Fitting an antibody Fv to a stress-response A/B barrel protein

The site on this stress-response A/B barrel domain-containing protein, from Gelatoporiaceae, poses a problem of mixed chemistry. Its helices and strands place hydrophobic side chains beside histidines, charged residues and backbone groups, so a binder has to cover oily surface without leaving polar atoms stranded. All structures and binding effects described here come from computation, not from measurement.

Target sequence: MTVQHIVIAKFRNDESDEAKEQVFEKLSQLLGGIPAIKDFHVGPPILPGGARGFDFGMTLRFDDTEGFFEYVQHPNHEKIIAYLQPIVKESIAYPVDSPAQSKL

Starting Fv: VH: EVQLVESGGGVVQPGGSLRLSCVASGFDFDLNEMNWVRQAPGKGLEWVAFVNFEYGLKYYAESVRGRFTISRDDSKNTVFLQMDSLRPEDTAIYYCAKDKDENNEFLFRFNLEHWGQGTLVTVSS VL: QSALTQPASVSGSPGQSITISCTGTTSDSENNYVISWYQQHPGKAPKAIIFDNDERASGISNRFSGSKFGNTASLTISGLQAEDEADYYCAALPSPRKGLFGGGTKVTVL

Predicted structure:
Amino acid sequence: MTVQHIVIAKFRNDESDEAKEQVFEKLSQLLGGIPAIKDFHVGPPILPGGARGFDFGMTLRFDDTEGFFEYVQHPNHEKIIAYLQPIVKESIAYPVDSPAQSKL
Amino acid sequence: EVQLVESGGGVVQPGGSLRLSCVASGFDFDLNEMNWVRQAPGKGLEWVAFVNFEYGLKYYAESVRGRFTISRDDSKNTVFLQMDSLRPEDTAIYYCAKDKDENNEFLFRFNLEHWGQGTLVTVSS
Amino acid sequence: QSALTQPASVSGSPGQSITISCTGTTSDSENNYVISWYQQHPGKAPKAIIFDNDERASGISNRFSGSKFGNTASLTISGLQAEDEADYYCAALPSPRKGLFGGGTKVTVL
């Protein structure tokens, strides 16, 4: 079964668009170095008014739960935590177990 | 009220083993990260080990990596520290400490909200 | 590599204000630590005072305040009282989920 990991986060302080883009670039660089991640996206909400103050999100796809746990143990995962630790105020992490896939 | 009660300390020879326990009450234990922190006689505080609640991930100070194992039993509201291959420099009071609520994968702070009274481990011949 | 430097001791008279510094290294991104502060009386377990650089822990007097500018955090105790005589430790996460304490500061009330 695939795992779809959903993360949303809120910056500790207001950030300029340039600063946000640097965060997204850094996260993409680190995520891209984790082989267990089969696909990922990082970016701001397209509807910020409904985002309840959350500033950005990530989606990560894994082939199974083993791949997900390889991700959480990967050295780049620790680097992402260290990078976000001083700049994130709030976060929600929600790994979805996807037993049924879309027939699309 | 939050309570953390450590036990299992004692005197052991170098190379020996001890298992520390910390029984927690007054909060949702299975929703909280747990830490062990030690203090050698006359010295400062040293973080030892961490276990998170969501993924069961375990982290250790380099001074104890490979010798100590942290674990948790959520059904008993208990965190453990298995200490193997003990050395004289492991002599310390060992405290169990609870992180502040709402840590998760990417929101993690070192905010040790509640502490136990500690249990003494002495490693000497 | 990673270290949190505190003065060994600080003293003040009753009613005065004192400040305890906690300085991280300046060598890399680790100097952006988020700091917590702990008080420890002799023979007692540590007690949390400040979270997240400046958030007082529950039940802590507003005489205690925290701040951080650059790689230096500060704990200020205003209206110094005899019961404030204790050891004070700053703490941070220089590496993910691997905690670090400062060396501690003994506060003496004259």
């Amino acid at each position: 079964m695939t795992v779809q990991h959903i993360v949303i986060a809120k910056f500790r302080n207001d950030e300029s668009d340039e600063a946000k883009e640097q965060v997204f670039e850094k996260l993409s660089q680190l995520l891209g170095g984790i082989p267990a991640i089969k696909d990922f996206h990082v970016g701001p909400p397209i509807l910020p008014g409904g985002a309840r103050g959350f500033d950005f999100g990530m989606t990560l796809r894994f082939d199974d739960t083993e791949g997900f746990f390889e991700y959480v143990q990967h050295p780049n995962h620790e680097k992402i935590i260290a990078y976000l630790q001083p700049i994130v105020k709030e976060s929600i992490a929600y790994p979805v177990d996807s037993p049924a896939q879309s027939k699309l | 009220e939050v309570q953390l009660v450590e036990s299992g300390g004692g005197v052991v020879q170098p190379g020996g083993s001890l298992r520390l326990s910390c029984v927690a009450s007054g909060f949702d234990f299975d929703l909280n990260e747990m830490n062990w922190v030690r203090q050698a006689p006359g010295k400062g505080l040293e973080w030892v080990a961490f276990v998170n609640f969501e993924y069961g991930l375990k982290y250790y100070a380099e001074s104890v990596r490979g010798r100590f194992t942290i674990s948790r039993d959520d059904s008993k509201n208990t965190v453990f520290l298995q200490m193997d291959s003990l050395r004289p420099e492991d002599t310390a009071i060992y405290y169990c400490a609870k992180d502040k609520d709402e840590n998760n994968e990417f929101l993690f702070r070192f905010n040790l909200e509640h502490w136990g009274q500690g249990t003494l481990v002495t490693v000497s011949s | 590599q990673s270290a949190l430097t505190q003065p060994a001791s600080v003293s003040g008279s009753p009613g005065q204000s004192i400040t305890i510094s906690c300085t991280g290294t300046t060598s890399d991104s680790e100097n952006n630590y988020v700091i917590s502060w702990y008080q420890q009386h002799p023979g007692k377990a540590p007690k949390a005072i400040i979270f997240d650089n400046d958030e007082r822990a529950s039940g802590i007097s507003n005489r205690f305040s925290g701040s951080k500018f650059g790689n230096t955090a500060s704990l200020t105790i205003s209206g110094l009282q005899a019961e404030d005589e204790a050891d004070y430790y700053c703490a941070a996460l220089p590496s993910p989920r691997k905690g670090l304490f400062g060396g501690g500061t003994k506060v003496t009330v004259l």

Numbering is sequential along each chain and follows no antibody scheme. At the start, heavy-chain N104, E105, F106, L107 and R109 in CDR-H3 span the target's strands and helices. Heavy-chain Y55 and L57 lie against the helix carrying target V72, while light-chain L93 and P96 meet the stretch from target E78 to Q85. Each trial is made on the best design so far and judged against it, and only improvements are carried forward.

Q: Does heavy-chain M34L make the Fv less effective at binding the target?

A: No, it is predicted to be more effective, and the swap is kept. Neither methionine nor leucine at this CDR-H1 position holds a lasting contact with the target, and CDR-H3 even loses some packing against target H77, K89 and S91. The contacts do not explain the gain, which may arise within the antibody.

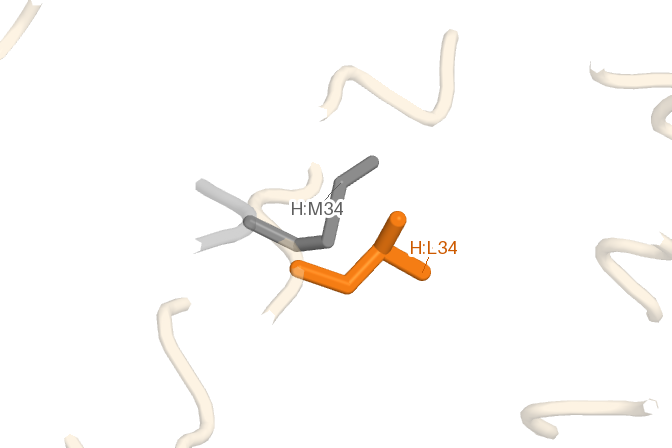
Heavy-chain M34L, with the old side chain gray and the new one orange; target residues, blue in these close-ups, are too distant to appear here. Dashes in these pictures mark polar contacts in a single prediction; the text counts only contacts that most of the models share.

Q: If heavy-chain N104Y is made, would you call the result a stronger or weaker binder?

A: Weaker, by prediction, so the asparagine stays. From CDR-H3 it hydrogen-bonds to target S91, backbone included, and rests against target A93. Tyrosine keeps none of this, and a new hydrogen bond from heavy-chain Y55 to target H77 does not compensate. A compact amide probably fits beside this strand better than a large ring.

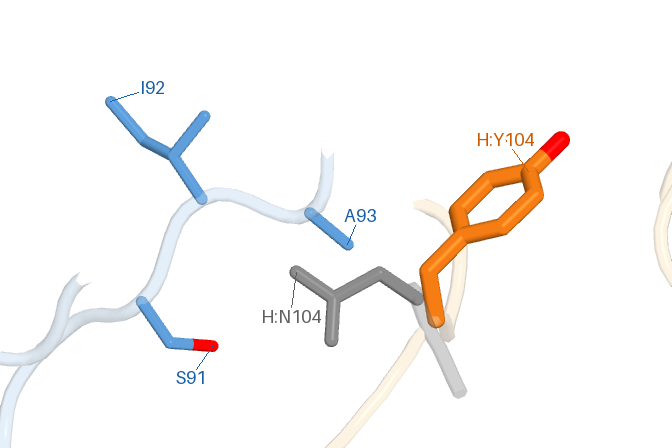
Heavy-chain N104Y beside target S91, I92 and A93.

Q: Does light-chain Y33N/V34S favour binding or disfavour it?

A: Neither, the prediction suggests, and the pair is set aside. In CDR-L1, the new N33 reaches target R12 and hydrogen-bonds to the backbone of target Q85, where tyrosine has no stable contact. Serine, however, gives up valine's packing against Q85. Gain and loss may cancel, or both may matter little.

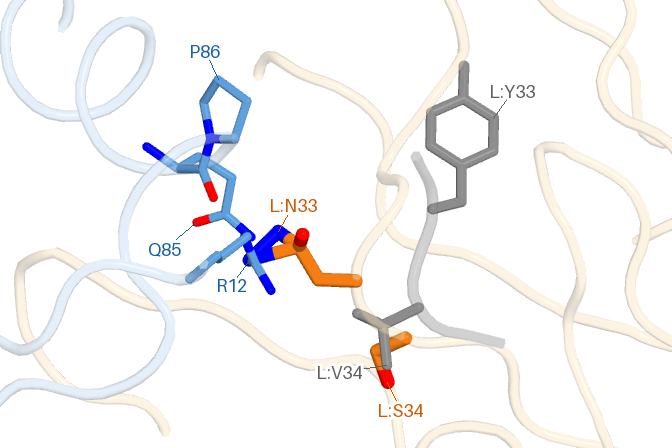
Light-chain Y33N/V34S near target R12, Q85 and P86, with the old binder overlaid on the new pose.

Q: Does heavy-chain L57F/F106H render the binder less effective?

A: Yes, less effective in the model, and both swaps are dropped. Heavy-chain position 57 in CDR-H2 touches target V72 either way. In CDR-H3, F106 nestles among target V7, F56, M58, I80 and L84, whereas histidine finds no lasting partner. The pose shifts, and heavy-chain N104 and E105 lose their hydrogen bonds to the target's S91 backbone and H5, respectively. A polar ring in a hydrophobic pocket is the likely cause, though this trial does not separate the swaps.

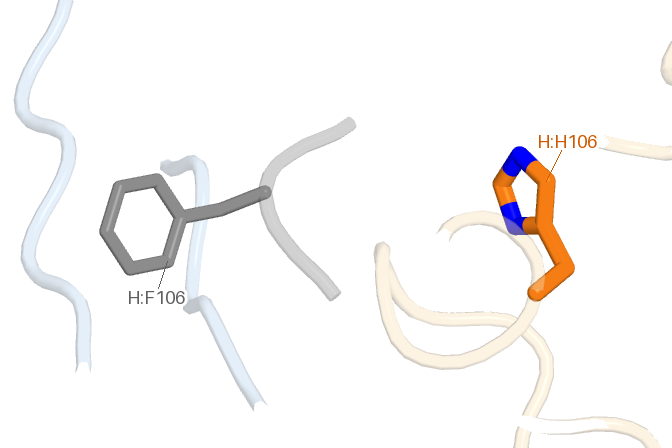
Heavy-chain F106H, with the old binder overlaid on the new pose and no target residue near enough to draw.

Q: With heavy-chain G56N/E105R, would you expect a stronger or weaker binder?

A: Neither; predicted binding is comparable, and the pair is not kept. In CDR-H2, glycine only grazes target Q73, while asparagine hydrogen-bonds to it through the binder's backbone. In CDR-H3, arginine loses glutamate's hydrogen bonds and packing with target H5, Y71 and H77. Heavy-chain N104 also lets go of the target S91 backbone, as heavy-chain L107 gains contact with target I81. The contacts leave it unclear why such losses are tolerated.

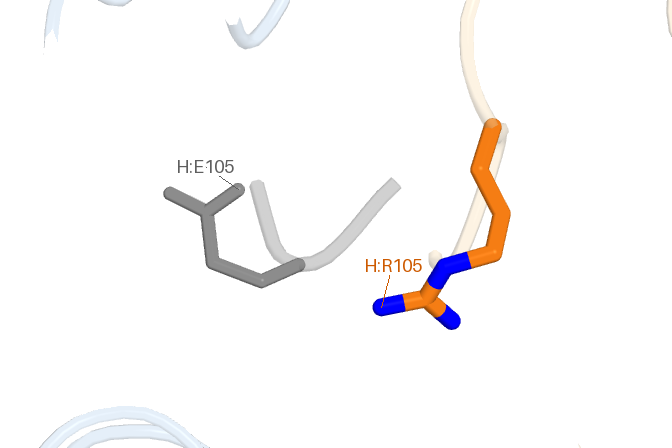
Heavy-chain E105R, with the old binder superposed on the new pose and no target residue within drawing range.

Q: Does light-chain V34T favour binding or disfavour it?

A: Neither, as modelled, so valine remains. Threonine has a similar branched shape, with a hydroxyl replacing a methyl, but does not maintain valine's contact with target Q85. That CDR-L1 contact appears to contribute little.

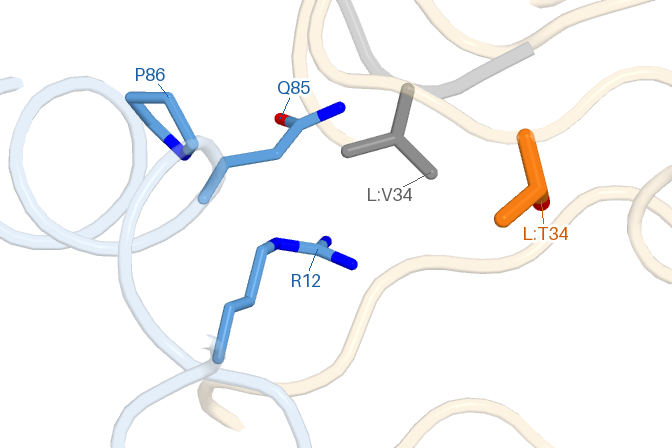
Light-chain V34T with target R12, Q85 and P86.

Q: Does heavy-chain N104W leave the Fv less effective at binding?

A: Yes, it is computed to be less effective, and the swap is discarded. Tryptophan leans on target S91 but loses asparagine's hydrogen bonds there, along with the contact to target A93. As with tyrosine, a bulky aromatic group seems ill suited to the place where CDR-H3 meets this strand.

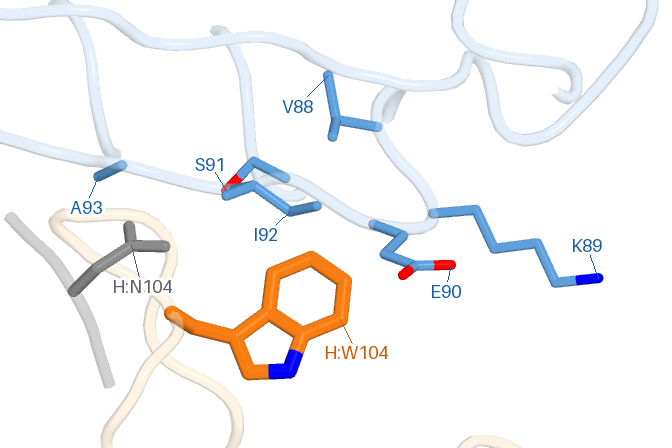
Heavy-chain N104W alongside target residues V88 to A93.

Q: If heavy-chain E105R is made alone, is the result a stronger or weaker binder?

A: Neither; it is predicted to bind much as before, and glutamate is retained. Arginine again abandons target H5, Y71 and H77 without settling on another partner. Nearby, heavy-chain L107 trades target E90 for L84, and heavy-chain F108 leaves target I81. Tolerance of arginine therefore does not depend on heavy-chain G56N, but the contacts still do not account for it.

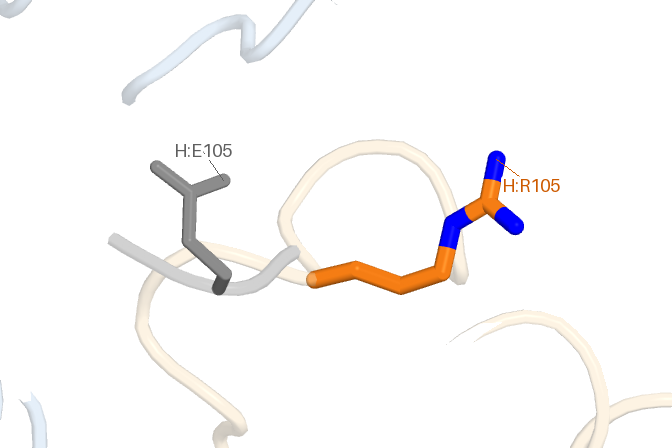
Heavy-chain E105R as a single swap, with the old binder overlaid on the new pose and no target residue close enough to show.

Q: Is binding favoured or disfavoured by heavy-chain G56Q?

A: Neither, it seems from the prediction, and glycine stays. Where glycine merely brushes target Q73, glutamine hydrogen-bonds to it and lies against target F69. Heavy-chain Y55 and F108 gain hydrogen bonds too. New bonds need not bring a net benefit, perhaps because polar groups must give up water to form them.

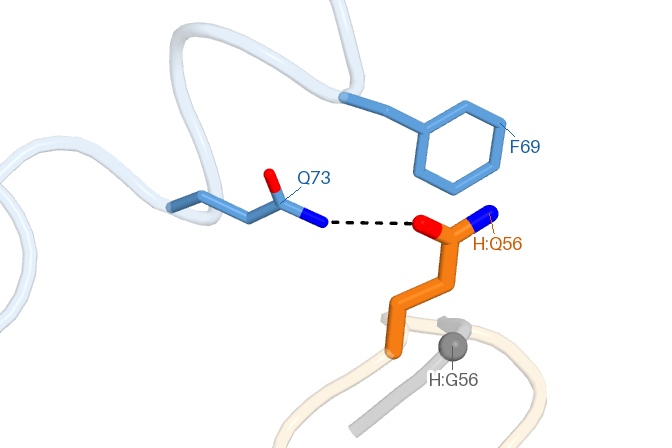
Heavy-chain G56Q with target F69 and Q73.

Q: Does heavy-chain Y55I render the binder less effective?

A: No, more effective by prediction, and it joins heavy-chain M34L in the best design so far. Tyrosine in CDR-H2 presses against target F68 and V72, while isoleucine only skims target F69 and V72. Meanwhile the backbone of heavy-chain F108 gains a hydrogen bond to target Q85. The smaller side chain may let CDR-H3 seat better, although that same bond appears with heavy-chain G56Q without benefit.

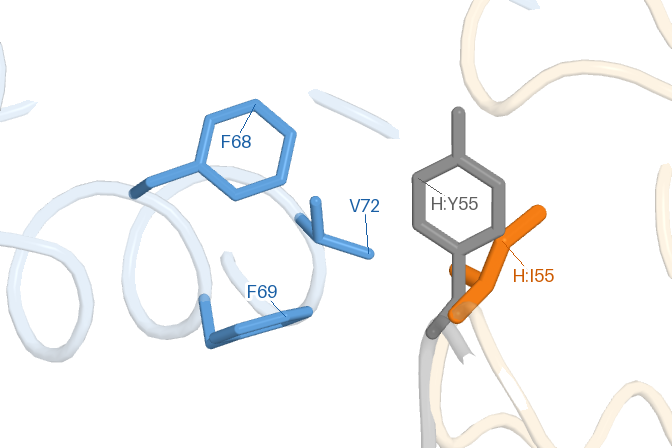
Heavy-chain Y55I beside target F68, F69 and V72.

Q: Would you call the Fv a stronger or weaker binder after heavy-chain K58E?

A: Neither; computed binding is comparable, and the swap is left out. Neither lysine nor glutamate at this CDR-H2 position engages the target consistently, which may be why reversing the charge matters so little. The backbone hydrogen bond from heavy-chain F108 to target Q85 disappears at no evident cost.

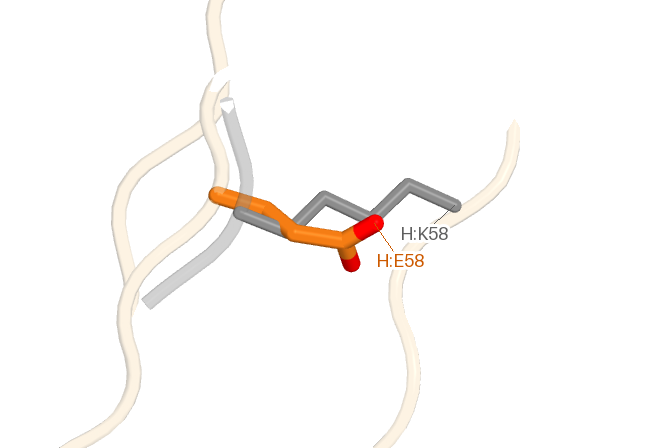
Heavy-chain K58E, with no target residue near enough to be shown.

Q: Does heavy-chain N104Y/light-chain S95V favour binding or disfavour it?

A: It is predicted to disfavour it greatly, and neither swap is kept. Tyrosine replaces asparagine's hold on the target S91 backbone and A93 with glancing contacts. In CDR-L3, valine lacks the hydroxyl for serine's hydrogen bond to target E78. A salt bridge between light-chain D52 and target R12 also goes, and new CDR-H2 contacts do not make up the difference. Heavy-chain N104Y is harmful alone on an earlier design, so it probably contributes, but the share due to light-chain S95V is unknown.

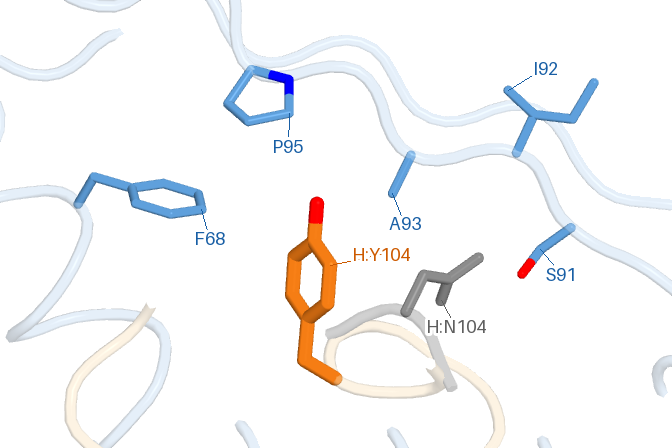
Heavy-chain N104Y among target F68, S91, I92, A93 and P95.

Q: Does heavy-chain F106I make the binder less effective?

A: No; it is modelled as about equally effective, so phenylalanine stays. Isoleucine keeps contact with target M58, I80 and L84 while losing V7 and I81, and light-chain R97 picks up the latter. Taken with the histidine trial, this suggests that the pocket asks for hydrophobic character more than for an aromatic ring.

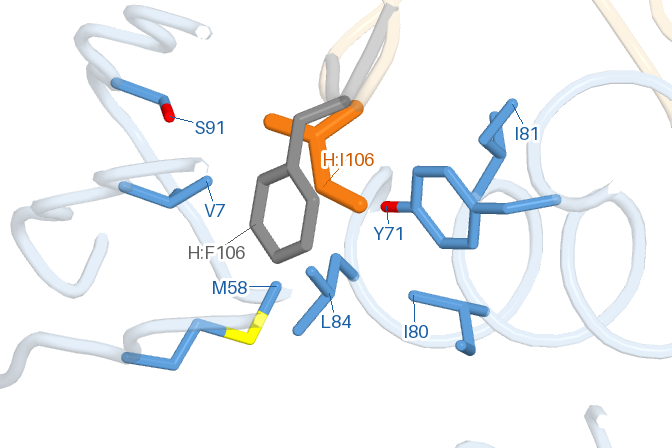
Heavy-chain F106I with target residues including V7, M58, I80, I81 and L84.

Q: If heavy-chain E54D/L107I is made, would you call the result stronger or weaker?

A: Far weaker in predicted binding, and the pair is rejected. In CDR-H2, the shorter aspartate loses a faint contact with target F69. In CDR-H3, leucine lies along target V88, E90 and S91, whereas isoleucine reaches only V88. The backbone hydrogen bond from heavy-chain E105 to target H77 and the salt bridge from light-chain D52 to target R12 also vanish. Branching closer to the backbone may spoil the fit against the strand, but neither swap is tested alone.

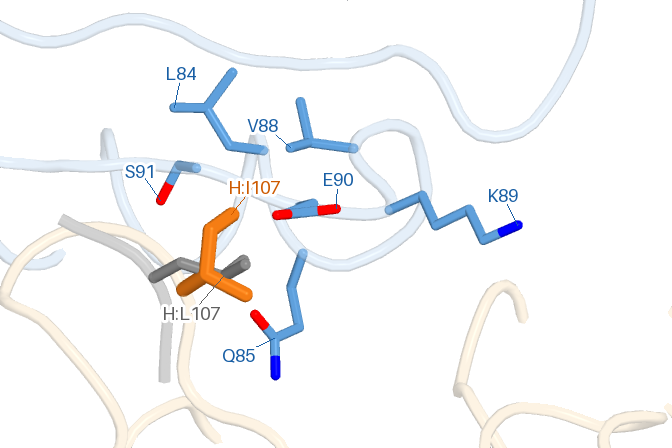
Heavy-chain L107I with target L84, Q85 and V88 to S91.

Q: Does heavy-chain E105S favour binding or disfavour it?

A: It disfavours it heavily in the model, so glutamate stays. Serine loses the hydrogen bonds to target H5, Y71 and H77 and only brushes target S91 and A93. Its neighbours loosen too: heavy-chain N104 loses the target S91 backbone and A93, and heavy-chain F106 loses target V7. Since arginine forfeits glutamate's bonds without penalty on an earlier design, lost bonds or charge cannot be the whole reason. A long side chain may help support the loop.

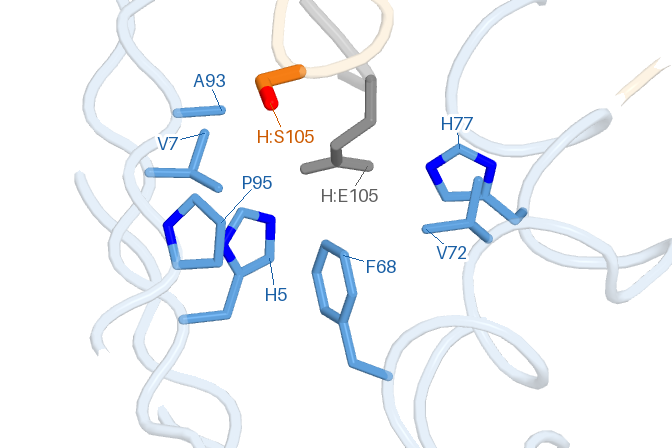
Heavy-chain E105S with target residues including H5, V7, H77 and A93.

Q: Does heavy-chain F108L/light-chain S95N render the Fv less effective at binding?

A: No, it is predicted to be more effective, and both swaps are kept. Leucine in CDR-H3 preserves phenylalanine's packing against target I81 and its backbone hydrogen bond to target Q85. Asparagine in CDR-L3 gives up serine's bond to target E78 and lightly touches target A82. Heavy-chain N104 gains a further hydrogen bond to target S91, which may reflect a better-seated loop, but neither swap can be credited alone.

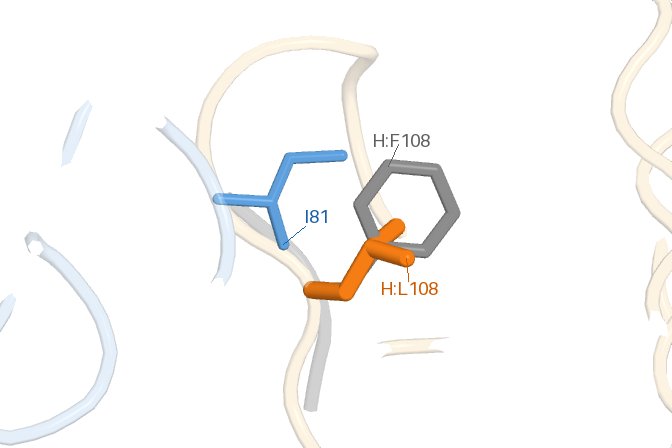
Heavy-chain F108L beside target I81.

The best design overall carries heavy-chain M34L/Y55I/F108L and light-chain S95N. It is predicted to bind far better than the starting Fv, and its interface is modelled with confidence.

Final Fv: VH: EVQLVESGGGVVQPGGSLRLSCVASGFDFDLNELNWVRQAPGKGLEWVAFVNFEIGLKYYAESVRGRFTISRDDSKNTVFLQMDSLRPEDTAIYYCAKDKDENNEFLLRFNLEHWGQGTLVTVSS VL: QSALTQPASVSGSPGQSITISCTGTTSDSENNYVISWYQQHPGKAPKAIIFDNDERASGISNRFSGSKFGNTASLTISGLQAEDEADYYCAALPNPRKGLFGGGTKVTVL

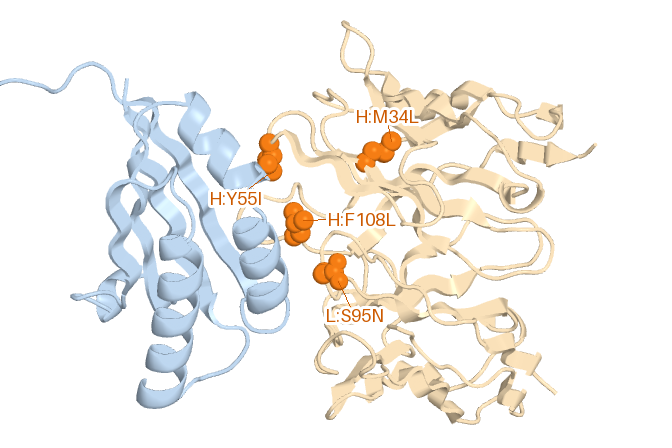
The whole final complex, with the target pale blue, the binder pale orange and the side chains that differ from the start as orange spheres.

The predictions favour an interface carried by heavy-chain positions 104 to 109. Position 104 suits a compact asparagine that hydrogen-bonds to target S91. Position 105 suits a long polar side chain: glutamate engages target H5, Y71 and H77, though arginine is tolerated. Position 106 calls for a hydrophobic group, phenylalanine or isoleucine, against target M58, I80 and L84. Leucines at 107 and 108 cover the target's V88 to S91 stretch and I81, and arginine at 109, never varied, bonds to the backbone of target K89.

Around this core, the predictions favour leucine at heavy-chain 34, isoleucine at heavy-chain 55, and asparagine at light-chain 95 when paired with heavy-chain L108. Extra hydrogen bonds from heavy-chain 56 bring no predicted gain. The swaps to avoid are large aromatics at heavy-chain 104 and serine at 105, and, on the less certain evidence of paired swaps, histidine at heavy-chain 106 and isoleucine at 107.